# Editing a minibinder against DMP12

The target was the DNA mimic protein DMP12, from Pseudomonadota.

Target sequence: MNEHNLLIFCLKDNVSISEYTEMIDWAYKNIQSETVVEITENQIIEYQNRGLWRLVSEITDNWLFGPSEGDWLIDKESILAVKEKLQNSDFSTEPLVKNIIHVLEYAIKNEKTVIFHF

Starting binder sequence: SMFELMREFTRRMKEAFKKAGLPEEAYEIVEEIREYVEEVRDELAEELVELMEDWIDEFEEAIGAPEEVLKELYLNRQDELYALLEEIRERQ

Folding the sequences together gives this model.
Amino acid sequence: MNEHNLLIFCLKDNVSISEYTEMIDWAYKNIQSETVVEITENQIIEYQNRGLWRLVSEITDNWLFGPSEGDWLIDKESILAVKEKLQNSDFSTEPLVKNIIHVLEYAIKNEKTVIFHF
Amino acid sequence: SMFELMREFTRRMKEAFKKAGLPEEAYEIVEEIREYVEEVRDELAEELVELMEDWIDEFEEAIGAPEEVLKELYLNRQDELYALLEEIRERQ
């Protein structure tokens, strides 16, 4: 049994943290934030099988991204491209993916890095 | 859980793929991954262990291959492994 879910997130605009471990800690302490998406083991497996994570890899050219290890999106261009890819996909109406798209939109507006902590 | 053990296996395979252009390092990592599989064998479904061992063997043969070959191998085997995990969990 996992003790906690995994995360897709960015920092809130008023949060100034630069160290990766501290960012993860912040996200777990702020699960209620609109910029933090929890994802379960079952969801990670389901979406791996349906090709969701590959859509991100196609933008980042990081083909090693997946359930075993995450990634991050730093530049607005990559974040926008991922957002558009997800919006145009078969996943776009699913609640989890809508929440991910919201995090991407927030990050574009506020110039934040998006972290996939898998 | 089997998910956590498979994540660790896949993470180790990812490190192996990063070193595939440096054969001595890649072969060392292969040995470490085989040891890991033996350590956790009893905690995994036999079908998962067989797929893991097939993946290790196939990677070892691919050391030194072009990146596109390695990319296809990684993506296909990762997809197969997690698909099998989901299938096993649905049966339970």

Every structure and outcome described here was computed, and none has been confirmed by experiment.

## R to V at position 7, R to N at position 11

Compared with the starting design, the binder carrying V7 and N11 showed a large loss of predicted affinity. In binder helix 1, R7 had hydrogen-bonded to the backbone of target P67 and F118, while R11 only grazed the target. Valine cannot make those side-chain bonds, a plausible cost, but the variant could not be placed reliably. The starting sequence remained the working design.

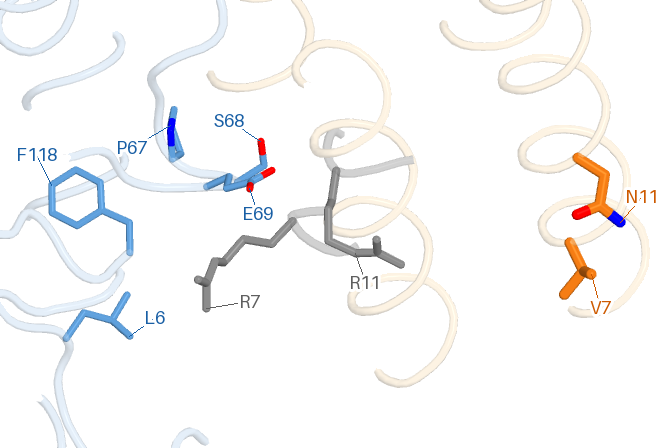
R to V at position 7 and R to N at position 11, overlaid on the earlier pose, with old side chains gray, new ones orange and target residues, including P67, S68 and F118, blue. The close-ups each come from a single predicted structure, whose polar contacts are dashed; only those that persist from model to model count as bonds in the text.

## F to Y at position 3, R to S at position 89

There was reason to expect weaker binding from these edits. In helix 4, binder R89 had formed a salt bridge with target E41, hydrogen-bonded to N42 and rested against I45; the short serine held no lasting contact. In helix 1, binder Y3 kept the phenylalanine's packing against target E41 and I45 but lost I44.

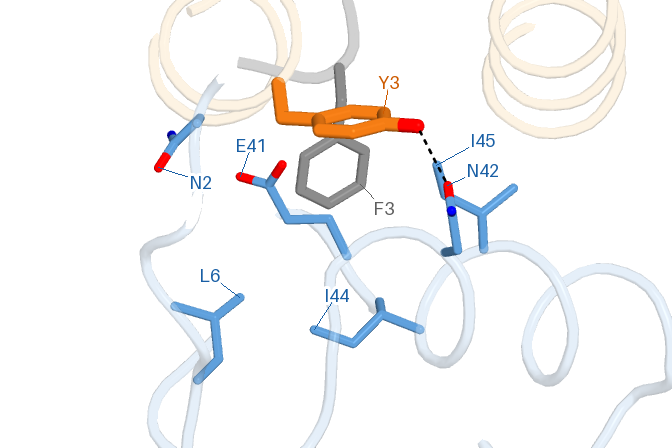
F to Y at position 3, near target E41, I44 and I45.

## F to Y at position 3, R to N at position 89

Once these edits were introduced, the modelled interaction weakened. Binder Y3 now hydrogen-bonded to target N42, and binder R7 paired with target E41, but N89 made no stable contact. The new bonds apparently could not replace the long, charged arginine.

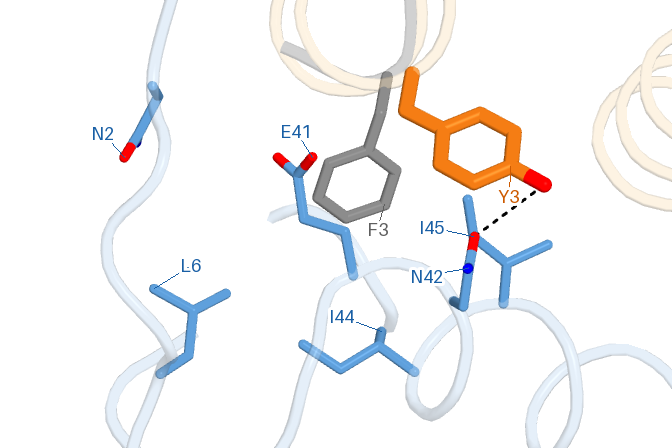
F to Y at position 3, near target E41, N42 and I45.

## S to N at position 1, Q to K at position 78

Against the working design, this variant showed a large drop in predicted affinity. Binder S1, at the chain's tip, and Q78, in helix 4, had only brushed the target. With no dependable pose for the variant, the contacts left the loss unexplained.

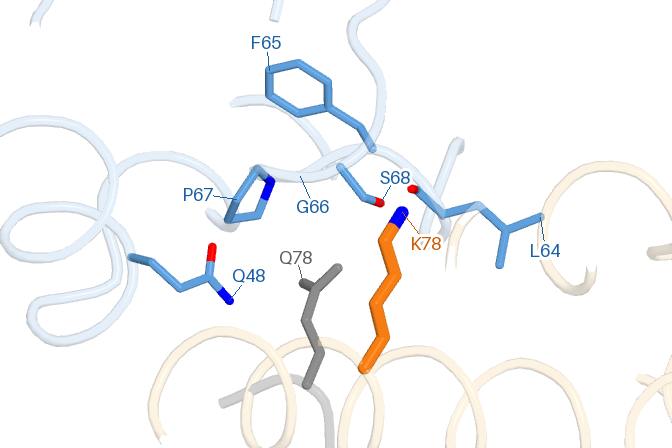
Q to K at position 78, overlaid on the earlier pose near target Q48, F65, G66 and P67.

## F to R at position 3, K to W at position 71

These edits were expected to make binding much weaker. Binder F3 had lain against target E41, I44 and I45, and binder K71, in helix 4, against target W63. Either a charge beside the isoleucines or added bulk beside the tryptophan could have hurt, but the variant's placement was too uncertain to tell.

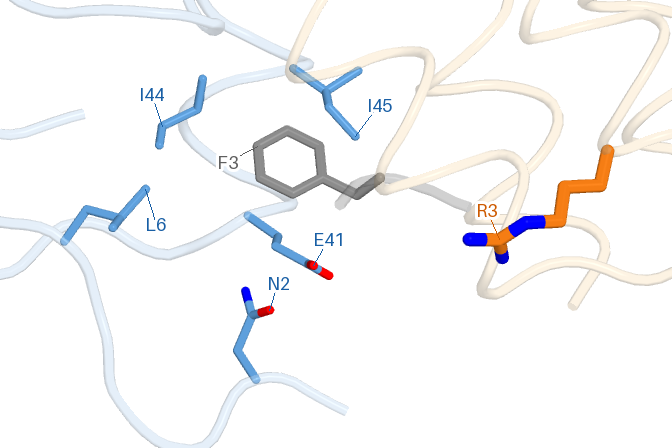
F to R at position 3, overlaid on the earlier pose near target E41, I44 and I45.

## Q to E at position 78, Y to W at position 82

With these helix 4 edits in place, the predicted interaction strengthened. Binder E78 formed a salt bridge with target R54. Binder W82 kept the tyrosine's packing against target Q48 and P67, reached I45 and added a backbone hydrogen bond to N49. Both the complementary charge and the broader ring may have helped. This variant became the working design.

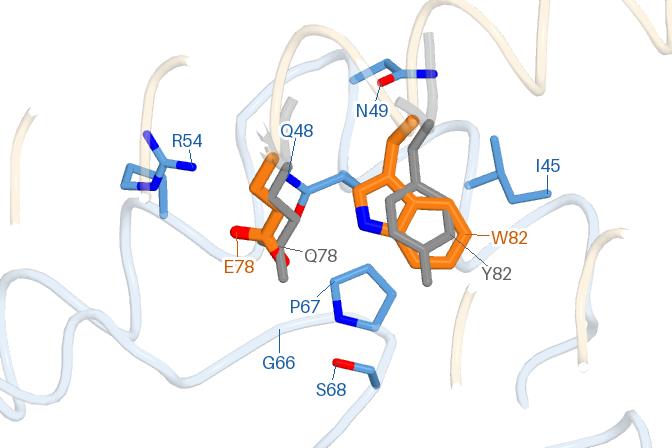
Q to E at position 78 and Y to W at position 82, near target I45, Q48, R54 and P67.

## E to H at position 4, L to E at position 85

Relative to the working design, this variant lost predicted affinity. In helix 1, binder E4 had hydrogen-bonded to target H4; its replacement contacted target M1 and E41 instead. Binder position 85, in helix 4, still only skimmed target I45, but now set a charge beside that nonpolar side chain. Binder R89 also lost packing, so several causes were possible.

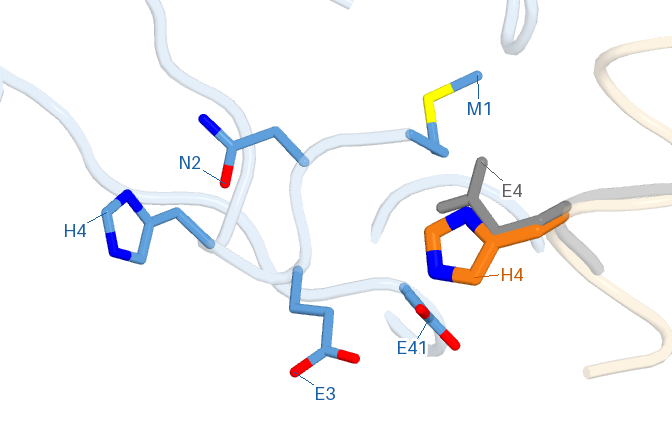
E to H at position 4, near target M1, H4 and E41.

## F to Q at position 3, R to Y at position 11

There was reason to expect far weaker binding from this pair. Binder Q3 still touched target I45 and hydrogen-bonded to N42, but no longer packed against E41. Binder Y11 lost the hydrogen bond that R11 made to the backbone of target S68 in the working design. A flexible amide was perhaps a poor substitute for phenylalanine's flat, nonpolar face.

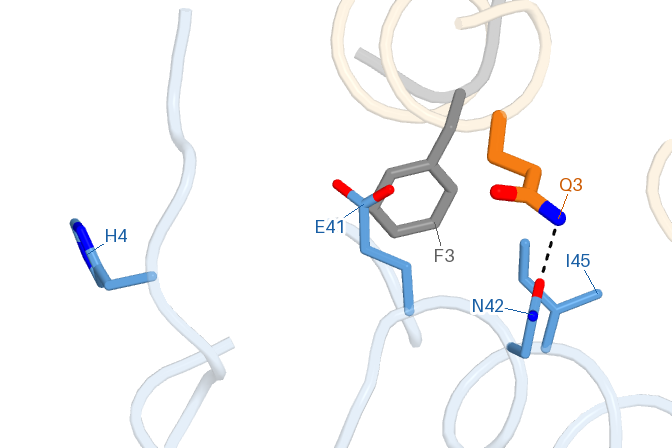
F to Q at position 3, near target E41, N42 and I45.

## S to H at position 1, W to M at position 82

Once these edits were made, the modelled interaction weakened sharply. Binder position 1 had no lasting contact before or after. Binder M82 retained contacts with target Q48, N49 and P67 but lost I45, suggesting that the breadth of the tryptophan ring mattered.

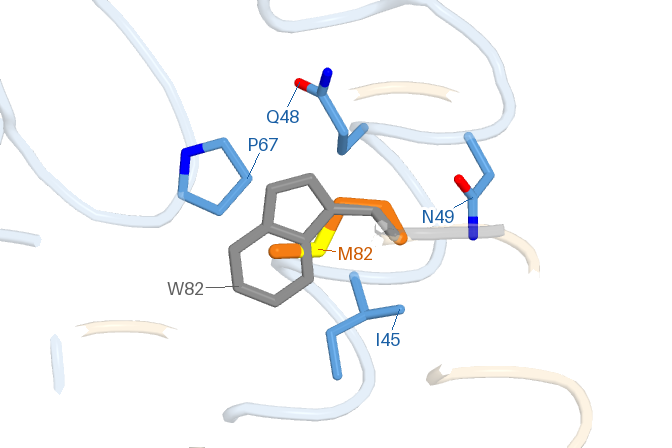
W to M at position 82, near target I45, Q48, N49 and P67.

## E to R at position 4, W to H at position 82

Compared with the working design, the binder carrying R4 and H82 showed a large loss of predicted affinity. R4 formed a salt bridge with target E3, but H82 packed only against target Q48, giving up I45, N49 and P67. Binder R7 also lost its bond to target P67. The smaller, more polar ring seemed unable to fill the site.

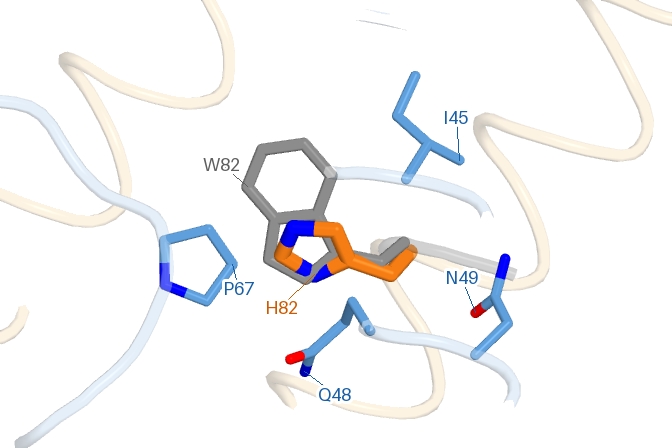
W to H at position 82, near target I45, Q48, N49 and P67.

## F to Y at position 17, Y to I at position 74

These edits were expected to make binding stronger. Binder Y17, in helix 1, leaned on target W63 as phenylalanine had. Binder I74, in helix 4, kept contact with target W63 but lost L64. No new contact explained the gain. Both edits entered the working design.

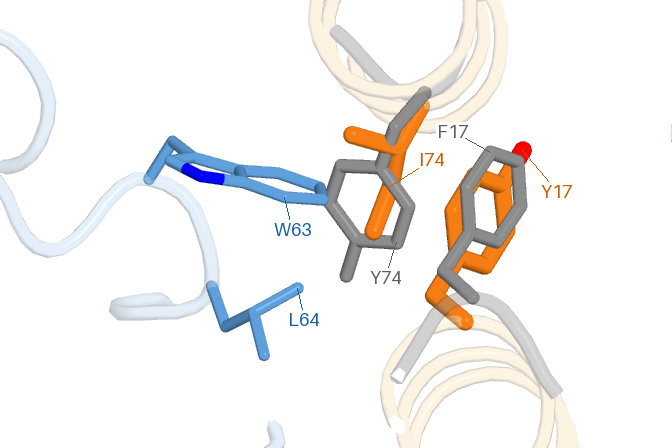
F to Y at position 17 and Y to I at position 74, near target W63 and L64.

## K to R at position 18, L to M at position 75

After these edits, the predicted interaction strengthened. In helix 1, binder R18 preserved the lysine's packing against target L64 and salt bridge with E69. In helix 4, binder M75 kept the leucine's contact with target R54, added a backbone hydrogen bond to it and reached W63, from which binder Y17 and I74 withdrew. Methionine's longer, flexible chain may have suited the span between those target residues. Both edits were carried forward.

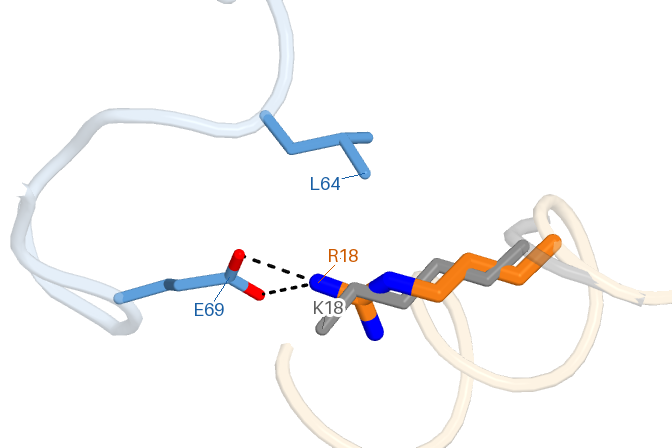
K to R at position 18, near target L64 and E69.

## P to L at position 23, E to Q at position 86

Beside the working design, this variant showed essentially no change in predicted affinity. Binder position 23, in helix 2, did not engage the target. In helix 4, binder Q86 packed against target I45 and hydrogen-bonded to N49 just as glutamate had, so the charge appeared dispensable. Neither edit was kept.

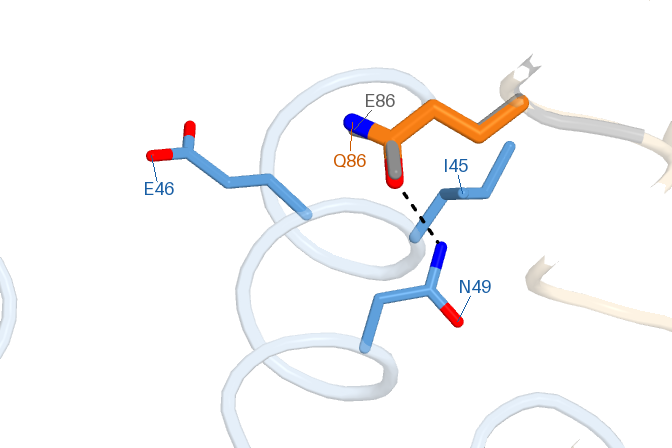
E to Q at position 86, near target I45, E46 and N49.

## K to R at position 14, E to K at position 78

There was reason to expect much weaker binding here. In helix 1, binder R14 lost the lysine's hydrogen bonds to target S68 and the L64 backbone, and took over target E69 from binder R18. Binder K78 lay against target W63 and L64, whereas E78 had by now made only glancing contacts. Both variants with K78 fared badly, possibly through repulsion from target R54, although neither isolated that edit.

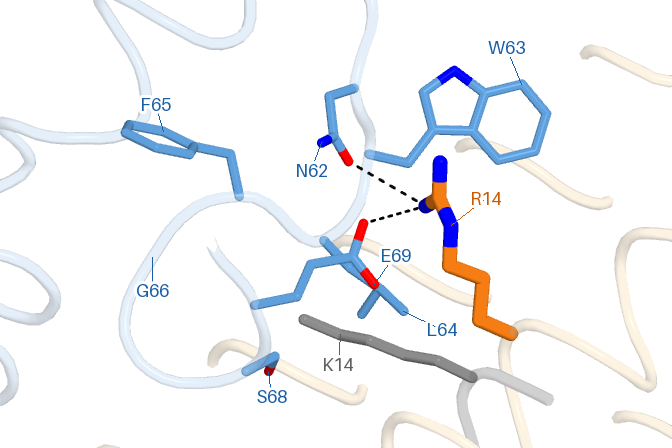
K to R at position 14, near target L64, S68 and E69.

## R to K at position 7, L to A at position 85

Once these edits were introduced, the computed interaction weakened. Binder K7 still touched target S68 but lost the arginine's hydrogen bonds to the backbone of P67 and F118. Binder A85 gave up the leucine's faint contact with target I45. Either loss could have contributed.

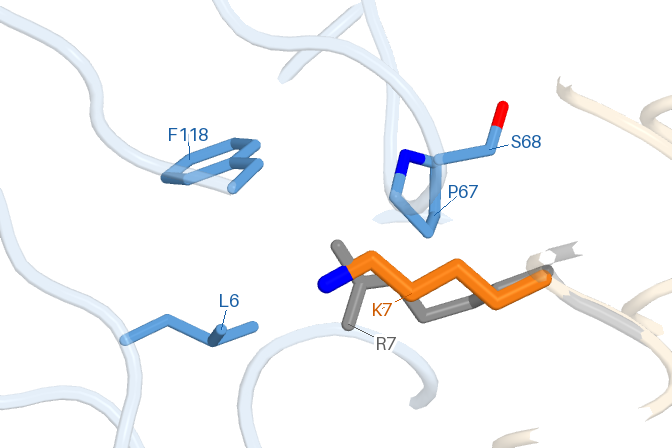
R to K at position 7, near target P67, S68 and F118.

## M to V at position 6, R to K at position 7

Compared with the working design, the binder carrying V6 and K7 had about the same predicted affinity. Binder position 6, in helix 1, made no stable target contact, and K7 lost the same bonds as before. Those bonds therefore seemed dispensable with lysine present, and the previous loss pointed toward A85, unless V6 was compensating here. The edits were not retained.

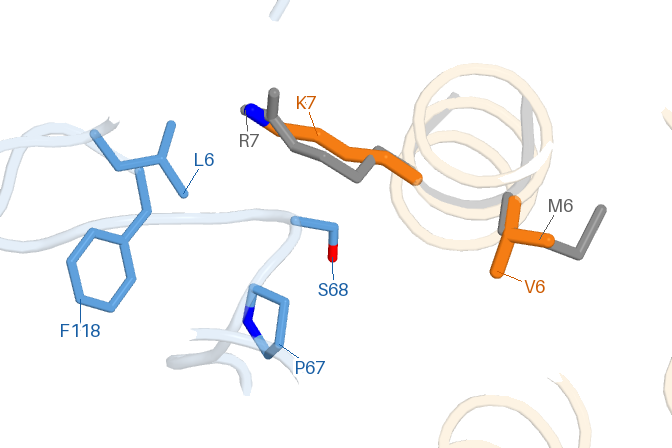
M to V at position 6 and R to K at position 7, near target P67, S68 and F118.

## W to L at position 82, R to H at position 89

These edits were expected to weaken binding greatly. Binder L82 held on to target Q48 and P67 but lost I45 and N49. Binder H89 lacked the arginine's salt bridge with target E41 and hydrogen bond to N42. New contacts from binder Y17 and E67 to target W63 apparently could not compensate.

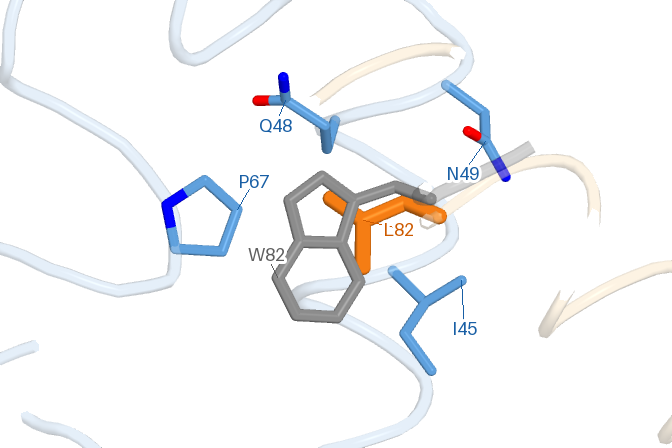
W to L at position 82, near target I45, Q48, N49 and P67.

## T to V at position 10, K to F at position 14

With these helix 1 edits, the modelled interaction persisted at about the same strength. Binder V10 sat against target S68 like the similarly shaped threonine. Binder F14 lost the lysine's hydrogen bonds but packed against target L64 and E69, while binder E78 regained its salt bridge with target R54. Gains and losses may have cancelled, and the working design stayed unchanged.

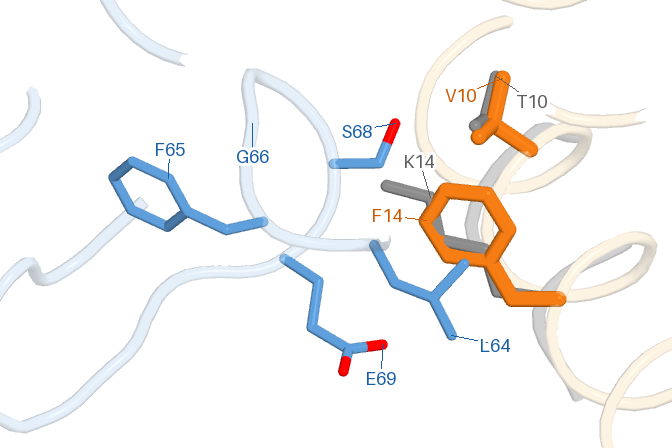
T to V at position 10 and K to F at position 14, near target L64, S68 and E69.

## W to L at position 82, R to T at position 89

Against the working design, this variant showed a large loss of predicted affinity. Binder L82 again missed target I45 and N49, and binder T89 held neither target E41 nor N42. Both side chains were probably too short, though their separate costs remained unknown.

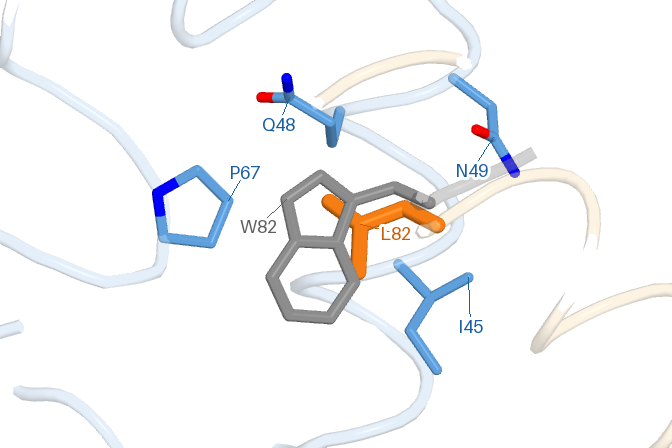
W to L at position 82, beside target I45, Q48, N49 and P67.

## The final design

The best design came from K to R at position 18 and L to M at position 75. It also carried the earlier edits Q to E at position 78, Y to W at position 82, F to Y at position 17 and Y to I at position 74. Its interface was modelled with confidence, and its predicted binding was far better than the starting design's.

Final binder sequence: SMFELMREFTRRMKEAYRKAGLPEEAYEIVEEIREYVEEVRDELAEELVELMEDWIDEFEEAIGAPEEVLKELIMNREDELWALLEEIRERQ

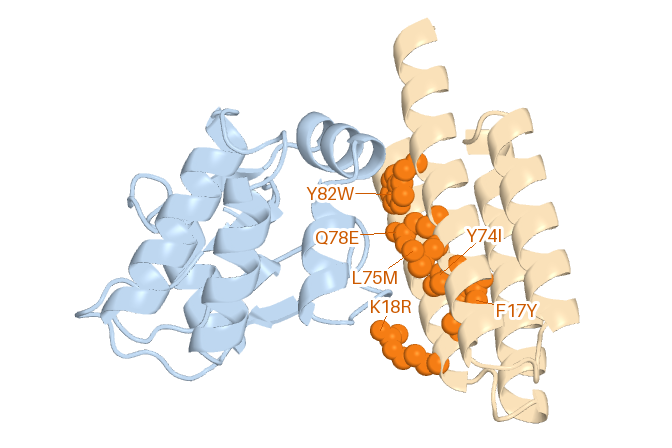
The final complex, with the target pale blue, the binder pale orange and side chains that differ from the start as orange spheres.

## What DMP12 wanted from a binder

The predictions favored an interface carried by binder helices 1 and 4. Around target I45, they preferred aromatic side chains: F at binder position 3, and W at position 82, broad enough to cover target Q48 and P67 as well. They also favored a long, positive R at position 89 to reach target E41 and N42. Binder D79, A83 and E86 supplied polar contacts to target Q48, N49 and R54, with Q tolerated at position 86.

Along target R54 and the loop from W63 to E69, the favored binder had a flexible, nonpolar M75, a positive R18 facing target E69, and K71 against target W63. It also carried E78, Y17 and I74, although every gain came from paired edits, leaving individual credit uncertain. Binder position 7 accepted R or K, position 10 accepted T or V, and position 14 accepted K or F.

The predictions disfavored variants that shrank binder W82 or R89, made position 3 more polar, placed K at position 78, or replaced L85 with a small or acidic residue. The pairing of V7 with N11 also fared badly. A new salt bridge alone was a poor guide, since several variants gained one while losing contacts elsewhere and were predicted to bind more weakly.